# Tuning a minibinder against a fumarylacetoacetate hydrolase

A surface that mixes oily and charged groups asks two things of a binder at once. Nonpolar side chains gain from being hidden from water, while polar ones pay a price for burial unless they find a partner. Our site, on a fumarylacetoacetate hydrolase from Sphingomonadaceae, is such a mixture, spread over helices and loops.

Target sequence: MTNYALSVVESGGRPVVALETGGAFYDLSKAAPDLQVDASGGILSLLQNWDRSTTILDDIAASLAGCDQAALPKPDDGAFQRLVTHPSKLIFAGLNYYDHLRIDLGITDFDKESLDPLLFLKHQGAQAASGQELAFPIQTQQLDWEVELVVIFGKSGRAIPRAEAMNYIAGYAVGVDLSARDWQNSKRHMREFDLFAGKAFDGASPVGPLFVPAQFVDSSNLGMKLWVNGELKQDSNSDQMIWSIPELIEWISRHMTIEPGDMLFTGSPAGVGLISGTYLKPGDEVRAEIAGLGILTTRLSS

Our 79-residue minibinder starts as: MEEEEGEEGDNNVDYIEMMFLFKYLKNKFKNLKENGGDKEEIKKLLKLAKRFRKRFKKLMDKEMREEFEELIKEIEERL

Predicted starting complex, target first:
């Protein structure tokens, strides 16, 4: 079995869905014409019939080495596009890491059985590509980072039992949950708090550049790191997750239909800027890495 | 004296974190009452509650502050 990832890259002035293996990128429209890839949605057309897609992708991944006809130039950071152009929804778990509770909040014996998960949504257009230069939100003085493991779905379902939840996952990506803490926690809000104000801005949800199929990922044990201008800010592991991915999917799907292309940001570990009072500035670069999923680059305008 | 920079970091929590921590304290104290927690556990909880009171002072309205002070009083009475 040859490990592979998917990405969307610009080539010849338009988006191309690519298969990545061994650091090389291949144009799927040429390598697997039977998939009939429609790049206008990014990888969405593959996700909508994921079982069939993986059958074809698994077969061709082993034979692509040296296939000059489908080979793409190695993408620059600026070549990466959104993995799913318009996902139906972006779902976020808050306060979902034991190390965040312990290190940042001083809680060492949390009992999750007394609570339900904290979830919120961002506008699906908030997604940003790796390497995209993002306009710095002009009026925030407290722009913050959060590395998150992102689940991307490949099957539709409602009221999904926990035991079946993993069957709905197509794969994973690196994500960042950008947060304007001063907009979120302003005294001008009716309750002095508003997640929309702090999190639902353009470019608030970078994801990518690689989508890694679920069969290649043990999501319960992934190293997670984030740097700001080369300085390490977060260093943790997905084994610190409080509500597991199956638990989150079960809870979410009681309330809404999960659809192919939906993204679930599963929470962020200790080390967010809010806790230390340090924040992003114009011109900063954020790099986020999750083991086996690659590196997501977020660039903020000067 | 200006050696107290660490205290400013304790004010960097938000309303959701405050409500979560308050619920955590209430549930922990209820459990200790029902299961016969010893004095060392209650002292530890009281210390944490006083630390949270200090951290959330700026975020609490009058009603929340009164409820939080009542919780601290109840914990103290158990000692």
């Amino acid at each position: 079995m040859t490990n592979y990832a998917l990405s969307v890259v610009e080539s010849g002035g338009r988006p191309v869905v690519a298969l990545e293996t061994g650091g090389a990128f291949y144009d799927l429209s040429k390598a697997a014409p039977d998939l009939q890839v429609d790049a206008s949605g990014g990888i969405l057309s593959l996700l909508q019939n994921w079982d069939r897609s993986t059958t074809i992708l698994d077969d061709i991944a082993a034979s692509l080495a040296g296939c000059d006809q489908a080979a793409l130039p190695k993408p620059d950071d600026g070549a990466f596009q959104r993995l799913v152009t318009h996902p139906s929804k972006l779902i976020f778990a808050g306060l979902n890491y034991y190390d965040h509770l312990r290190i940042d909040l001083g809680i060492t014996d949390f009992d999750k059985e007394s609570l339900d998960p904290l979830l919120f949504l961002k506008h699906q257009g908030a997604q940003a590509a790796s390497g995209q230069e993002l306009a710095f939100p002009i009026q925030t003085q407290q722009l913050d980072w959060e590395v998150e493991l992102v689940v991307i779905f490949g099957k539709s379902g409602r009221a999904i039992p926990r035991a079946e939840a993993m069957n709905y996952i197509a794969g994973y990506a690196v994500g960042v949950d950008l947060s304007a803490r001063d907009w979120q926690n302003s005294k001008r809000h009716m309750r002095e708090f508003d997640l929309f104000a702090g999190k639902a801005f353009d470019g608030a949800s970078p994801v990518g550049p690689l989508f890694v199929p679920a069969q290649f990922v043990d999501s319960s044990n992934l190293g997670m790191k984030l740097w700001v201008n080369g300085e390490l800010k977060q260093d943790s592991n997905s084994d610190q997750m409080i509500w597991s991915i199956p638990e989150l999917i079960e809870w979410i799907s009681r309330h809404m239909t999960i659809e192919p292309g939906d993204m679930l940001f599963t929470g962020s570990p200790a080390g967010v800027g809010l806790i230390s009072g340090t924040y992003l500035k114009p011109g900063d670069e954020v790099r986020a890495e999750i083991a086996g999923l690659g590196i997501l680059t977020t660039r903020l305008s000067s | 004296m200006e050696e107290e920079e660490g205290e400013e970091g304790d004010n960097n929590v938000d309303y959701i974190e405050m409500m979560f921590l308050f619920k955590y304290l209430k549930n922990k104290f209820k459990n200790l009452k029902e299961n016969g927690g010893d004095k060392e556990e209650i002292k530890k909880l009281l210390k944490l509650a006083k630390r949270f009171r200090k951290r959330f002072k700026k975020l609490m309205d009058k009603e929340m502050r009164e409820e939080f002070e009542e919780l601290i009083k109840e914990i103290e009475e158990r000692l």

All the structures and binding effects described here are computed, and none is measured. Each variant is built on the current lead, the best design so far, and compared with it. We begin with the starting design, which the modelling cannot place reliably on the target.

## I16E

Problem: What happens when I16E puts an acid in the binder's first helix?

Solution: Predicted affinity is lower. Glutamate replaces a branched hydrocarbon with a charge that is costly to bury, but neither version has a trustworthy position on the target, so no contact can be blamed. The starting design stays.

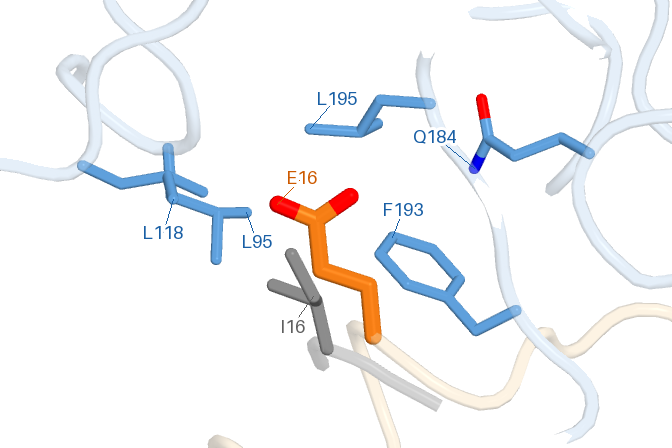
I16E near the target's Leu95, Leu118 and Phe193, with the old side chain in gray, the new one in orange and target residues in blue. In every panel, a dashed line is a polar contact in that particular model; the text counts only contacts that most of the models share.

## I16L

Problem: How does the subtler I16L fare at the same position?

Solution: Predicted binding is essentially unchanged. Leucine has the size and greasiness of isoleucine with the branch moved, which may be why it is tolerated. The binder's placement remains uncertain, and Ile16 stays.

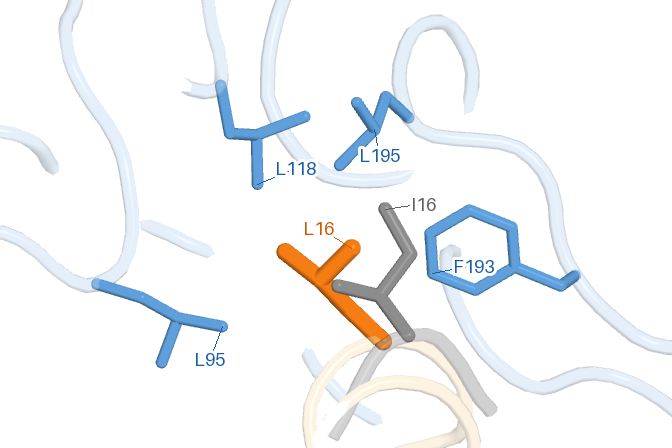
I16L with the target's Leu95, Leu118, Phe193 and Leu195.

## N27S

Problem: Does shortening a polar side chain later in the first helix, with N27S, matter?

Solution: The mutation is expected to make little difference and is not kept. Both residues can form hydrogen bonds, but without a dependable model of either complex we cannot assign them partners.

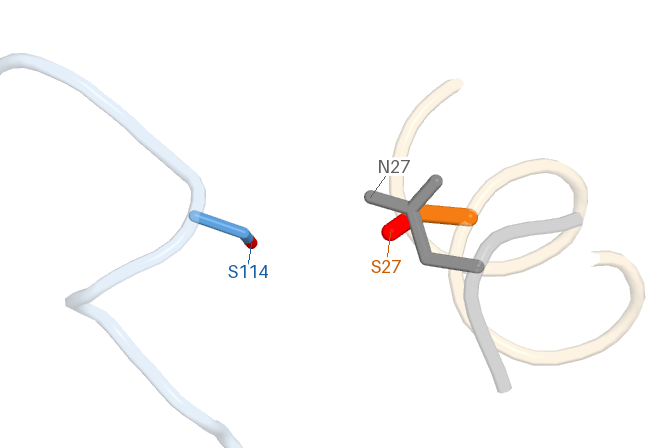
N27S and the target's Ser114.

## D14L

Problem: What does D14L do in the loop leading into the first helix?

Solution: It is expected to hurt, so Asp14 stays. Aspartate often stabilizes the start of a helix through hydrogen bonds that leucine's side chain cannot make. That is only a possible explanation, since both complexes are poorly defined.

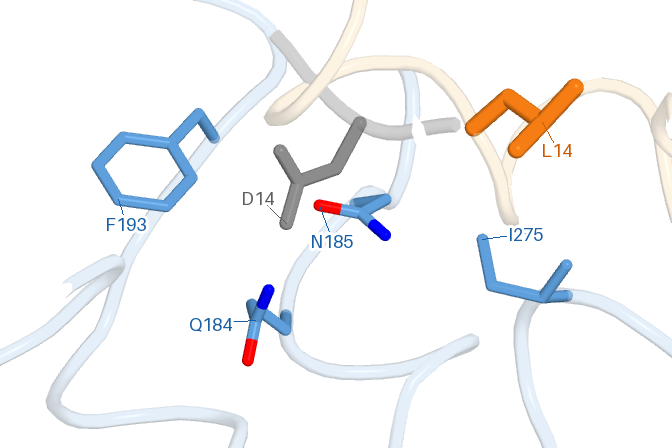
D14L among the target's Gln184, Asn185, Phe193 and Ile275.

## F20N

Problem: How does the first helix respond when F20N trades an aromatic ring for an amide?

Solution: The variant is predicted to bind worse and is dropped. Asparagine offers far less nonpolar surface to bury, a plausible cause, though neither design settles convincingly on the target.

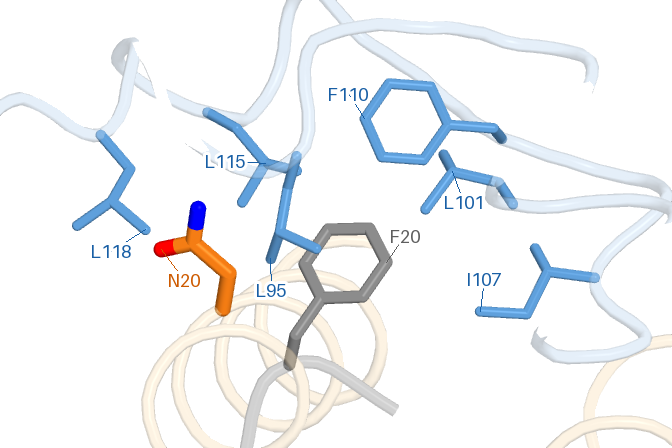
F20N with the target's Leu95, Phe110, Leu115 and Leu118.

## K28R

Problem: Is arginine any different from lysine when K28R swaps them in the first helix?

Solution: Predicted affinity stays about level. The positive charge is preserved, and Arg28 finds no lasting partner on the target. There is no reliable picture of Lys28 for comparison, and the lead is unchanged.

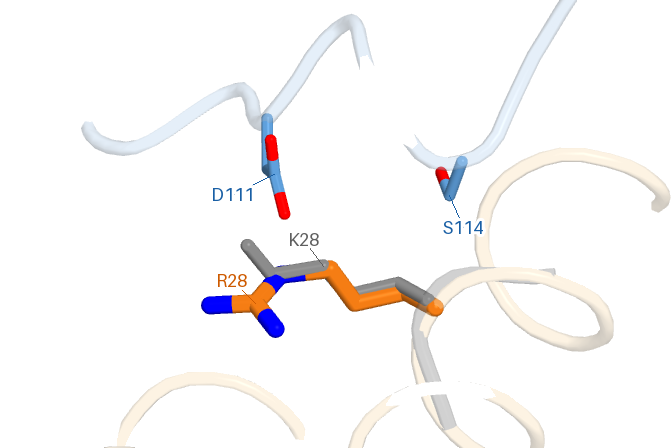
K28R near the target's Asp111 and Ser114, with the old binder laid onto the new pose.

## Y24K

Problem: What follows when Y24K replaces a phenol ring in the first helix with a flexible cation?

Solution: Predicted affinity falls, and Tyr24 is retained. Lysine lacks the broad, flat face of tyrosine, but the placement of both designs is too uncertain to tie the loss to a contact.

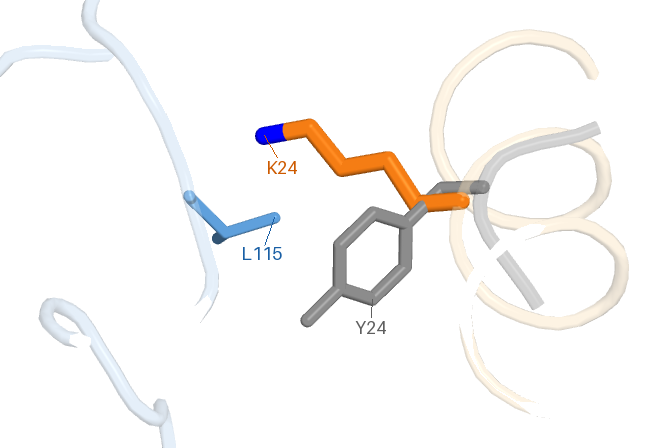
Y24K near the target's Leu115, with the old binder laid onto the new pose.

## N12K

Problem: How does N12K, a longer and charged side chain in the binder's opening loop, compare?

Solution: It is predicted to bind about as well as the current lead and is set aside. Lys12 only grazes the target's Leu274 and Ile275, which offer nothing to its charge. The contacts of Asn12 in the starting design are unknown.

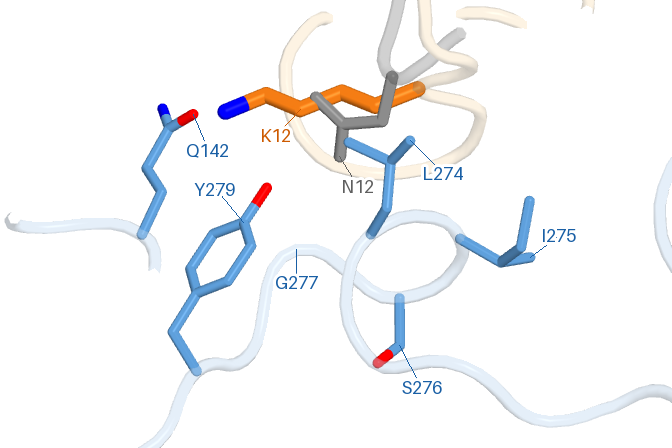
N12K beside the target's Leu274, Ile275 and Ser276.

## G9D/I16E/E17M

Problem: What is the combined effect of G9D in the opening loop and I16E/E17M in the first helix?

Solution: Predicted binding hardly moves. Where the starting design gave no clear contacts, the binder's Glu16 now lies against the target's Leu95, Leu118 and Phe193, and its Met17 against Leu274 and Ile275. The binder's Asp9 makes no persistent contact.

Since I16E alone was expected to hurt this design, the other mutations may offset it, but we cannot separate their roles. None is carried forward from this variant.

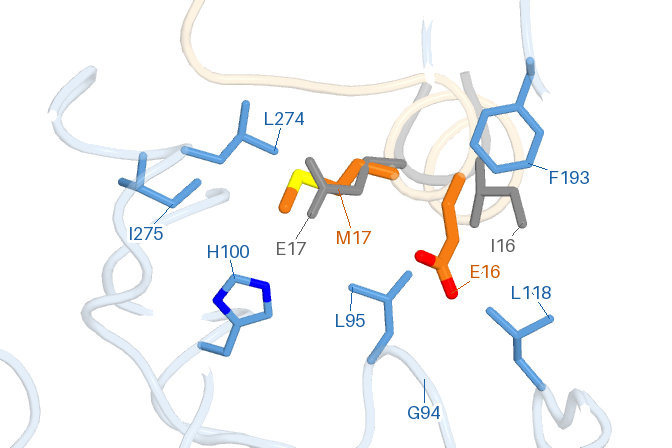
I16E/E17M with the target's Leu95, Leu118, Phe193, Leu274 and Ile275.

## Y15K

Problem: What does Y15K, a tyrosine-to-lysine swap at the start of the first helix, do?

Solution: The variant is predicted to bind far better and becomes the current lead. With Tyr15 the binder had no well-defined position. Lys15 rests against the target's Glu192 and Phe193 and forms a salt bridge with Glu192.

Lysine suits this spot because its hydrocarbon stem can lie along a ring while its charged tip meets an acid. That pairing probably helps fix the helix in place.

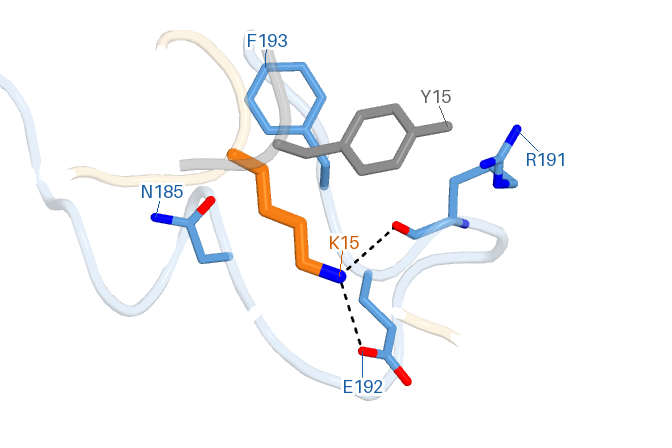
Y15K with the target's Arg191, Glu192 and Phe193.

## E8H/E17M/M19F

Problem: How does the new lead take E8H in the opening loop together with E17M/M19F in the first helix?

Solution: Predicted affinity is higher, and all three mutations are carried forward. The binder's Glu17 sat against the target's Leu95 and Leu105 and hydrogen-bonded to His100. Met17 gives up that bond and the Leu95 contact, keeps Leu105, and reaches Leu274 and Ile275, a nonpolar setting that suits methionine.

The binder's Met19 only brushed the target's Phe193, whereas Phe19 sits against both Phe193 and Arg191. Position 8 has no stable contact before or after. Farther along the helix, Tyr24 gains a hydrogen bond to the backbone of the target's Asp111, and Lys28 now meets Asp111 in a salt bridge. Better nonpolar packing is a reasonable reading, but the credit belongs to the set.

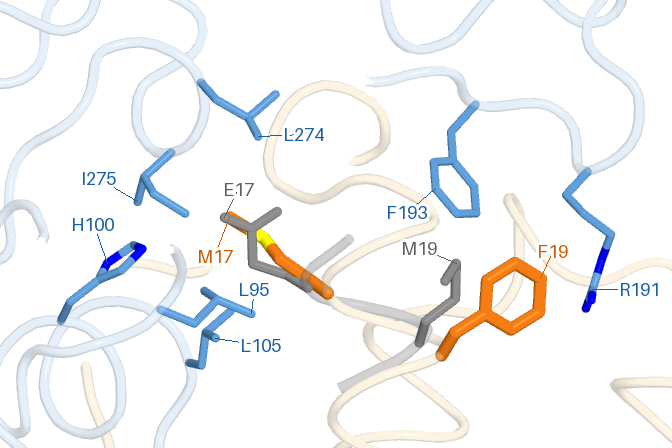
E17M/M19F with the target's Leu105, Arg191, Phe193, Leu274 and Ile275.

## N27M/R51G/F52Y

Problem: What comes of pairing N27M in the first helix with R51G/F52Y in the second?

Solution: This combination is predicted to bind far worse and is discarded. In the current lead, Asn27 touches the target's Ser114 and hydrogen-bonds to its backbone, Arg51 bonds to the backbone of the target's Gly106, and Phe52 leans on the target's Ile107. The variant can no longer be placed with confidence.

Methionine and glycine cannot reproduce those side-chain bonds, glycine tends to loosen helices, and tyrosine brings a hydroxyl to a nonpolar contact. Any of these could contribute.

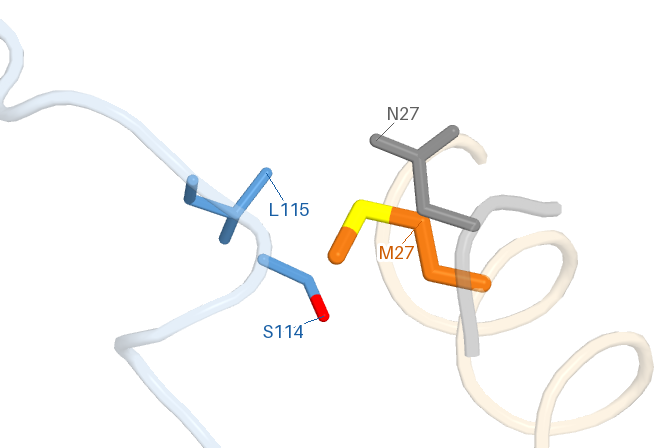
N27M near the target's Ser114 and Leu115.

## I16E in the current lead

Problem: What does I16E do in the first helix now that its neighbors include Lys15, Met17 and Phe19?

Solution: Predicted affinity is about the same, so Ile16 stays. Isoleucine contacts the target's Gln184, Phe193 and Leu195, while glutamate keeps Phe193 and shifts to Leu95 and Leu118. The backbone of the binder's Lys15 gains a hydrogen bond to the target's Asn185, and the binder's Glu67 forms a salt bridge with Arg191.

These additions may balance the cost of an acid in oily surroundings. The same mutation was expected to hurt the starting design, so its effect appears to depend on context.

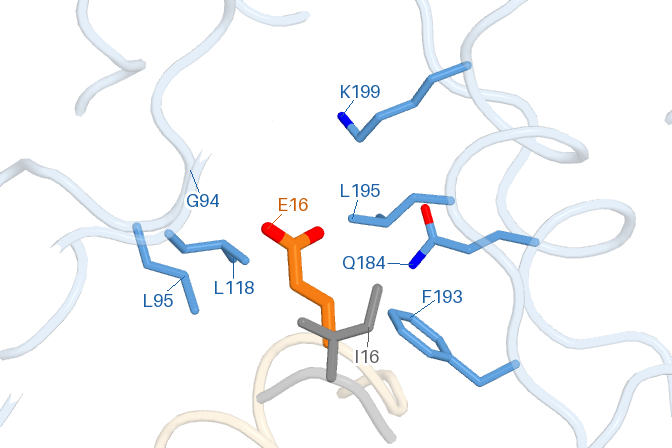
I16E with the target's Leu95, Leu118, Gln184, Phe193 and Leu195.

## R51L

Problem: How does R51L, on its own in the second helix, affect binding?

Solution: It is expected to hurt, and Arg51 stays. Leucine cannot donate arginine's hydrogen bond to the backbone of the target's Gly106 and makes no consistent contact instead. The binder's Tyr24 also loses its bond to the Asp111 backbone and its contacts with Ser114 and Leu115, although Lys28 picks up a salt bridge with the target's Asp109.

Arg51 may therefore help seat the whole binder, which would also fit the result for the variant containing R51G.

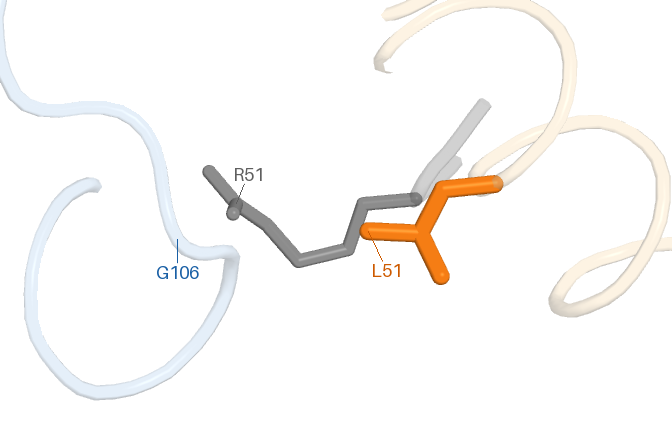
R51L and the target's Gly106.

## K23Q

Problem: What happens when K23Q removes a charge from the middle of the first helix?

Solution: Predicted affinity rises, and this variant becomes the current lead. Lys23 and Gln23 both lie against the target's Leu115, so the contacts do not explain the gain. A neutral amide may simply cost less than a charge beside a leucine.

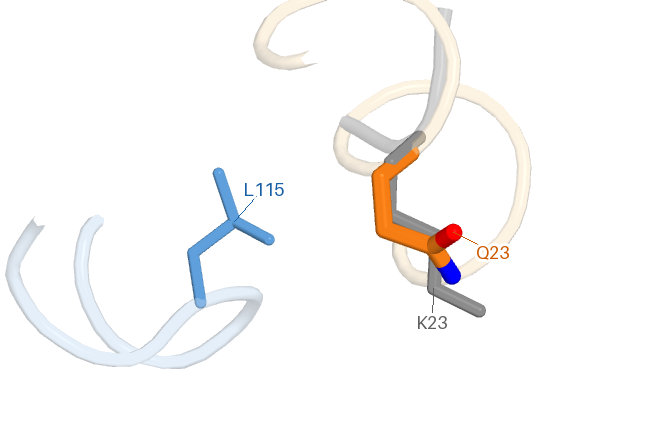
K23Q and the target's Leu115.

## F20S

Problem: How does the current lead fare with F20S, a small polar residue in the first helix?

Solution: Predicted affinity is far lower, and the mutation is rejected. The binder's Phe20 nestles among the target's Leu95, Phe110, Leu115, Leu118 and Trp243. Serine only skims the leucines and misses the aromatic rings. The binder's Met17 also loses touch with Leu274, and Lys28 no longer rests against Asp111.

Together with F20N, this suggests that the hydrophobic pocket needs a large nonpolar occupant.

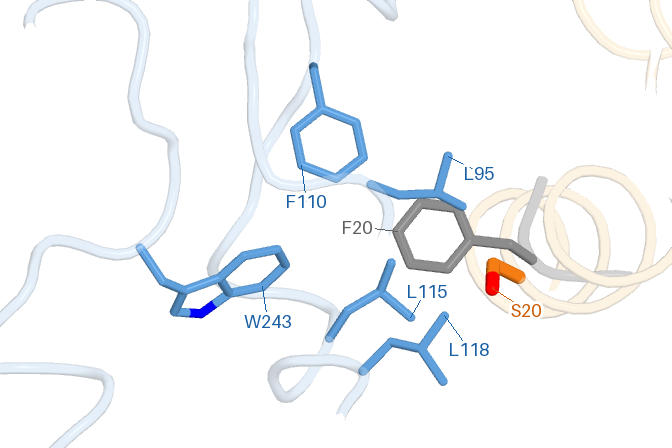
F20S with the target's Leu95, Phe110, Leu115, Leu118 and Trp243.

## The resulting design

The best design carries E8H/Y15K/E17M/M19F/K23Q. It is predicted to bind far better than the start, with a confidently modelled interface.

Final sequence: MEEEEGEHGDNNVDKIMMFFLFQYLKNKFKNLKENGGDKEEIKKLLKLAKRFRKRFKKLMDKEMREEFEELIKEIEERL

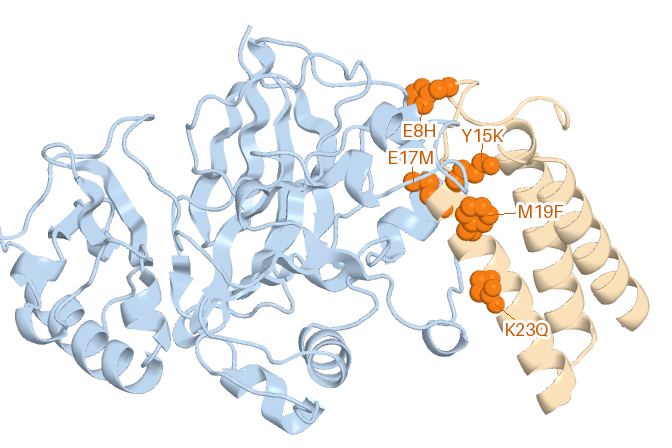
The whole final complex, with the target in pale blue, the binder in pale orange and the side chains that differ from the start as orange spheres.

## What this target wants

The predictions favor a first helix with a nonpolar face, centered on a large aromatic side chain at binder position 20. Around it, Ile16 and Phe19 meet the target's Phe193, Met17 reaches Leu105, Leu274 and Ile275, and Leu21 and the second helix's Phe52 cover Ile107. Met17 and Phe19 were favored only in combination, Leu21 was never varied, and position 16 tolerates some change.

At the edges, the models favor specific polar partners. The clearest is the binder's Lys15, paired with the target's Glu192. The binder's Asp14 bonds to Gln184 and its Lys28 pairs with Asp111, while neutral Gln23 is preferred to lysine beside Leu115. The target's backbone accepts further company, with hydrogen bonds from the binder's Tyr24 to Asp109 and Asp111, Asn27 to Ser114, Arg51 to Gly106, and the untested Arg55 to Asp104.

The predictions argue against small polar residues at binder position 20, lysine in place of Tyr24, and leucine in place of Asp14 or Arg51. Extra hydrophobicity appears useful only where the target has a nonpolar surface to meet it.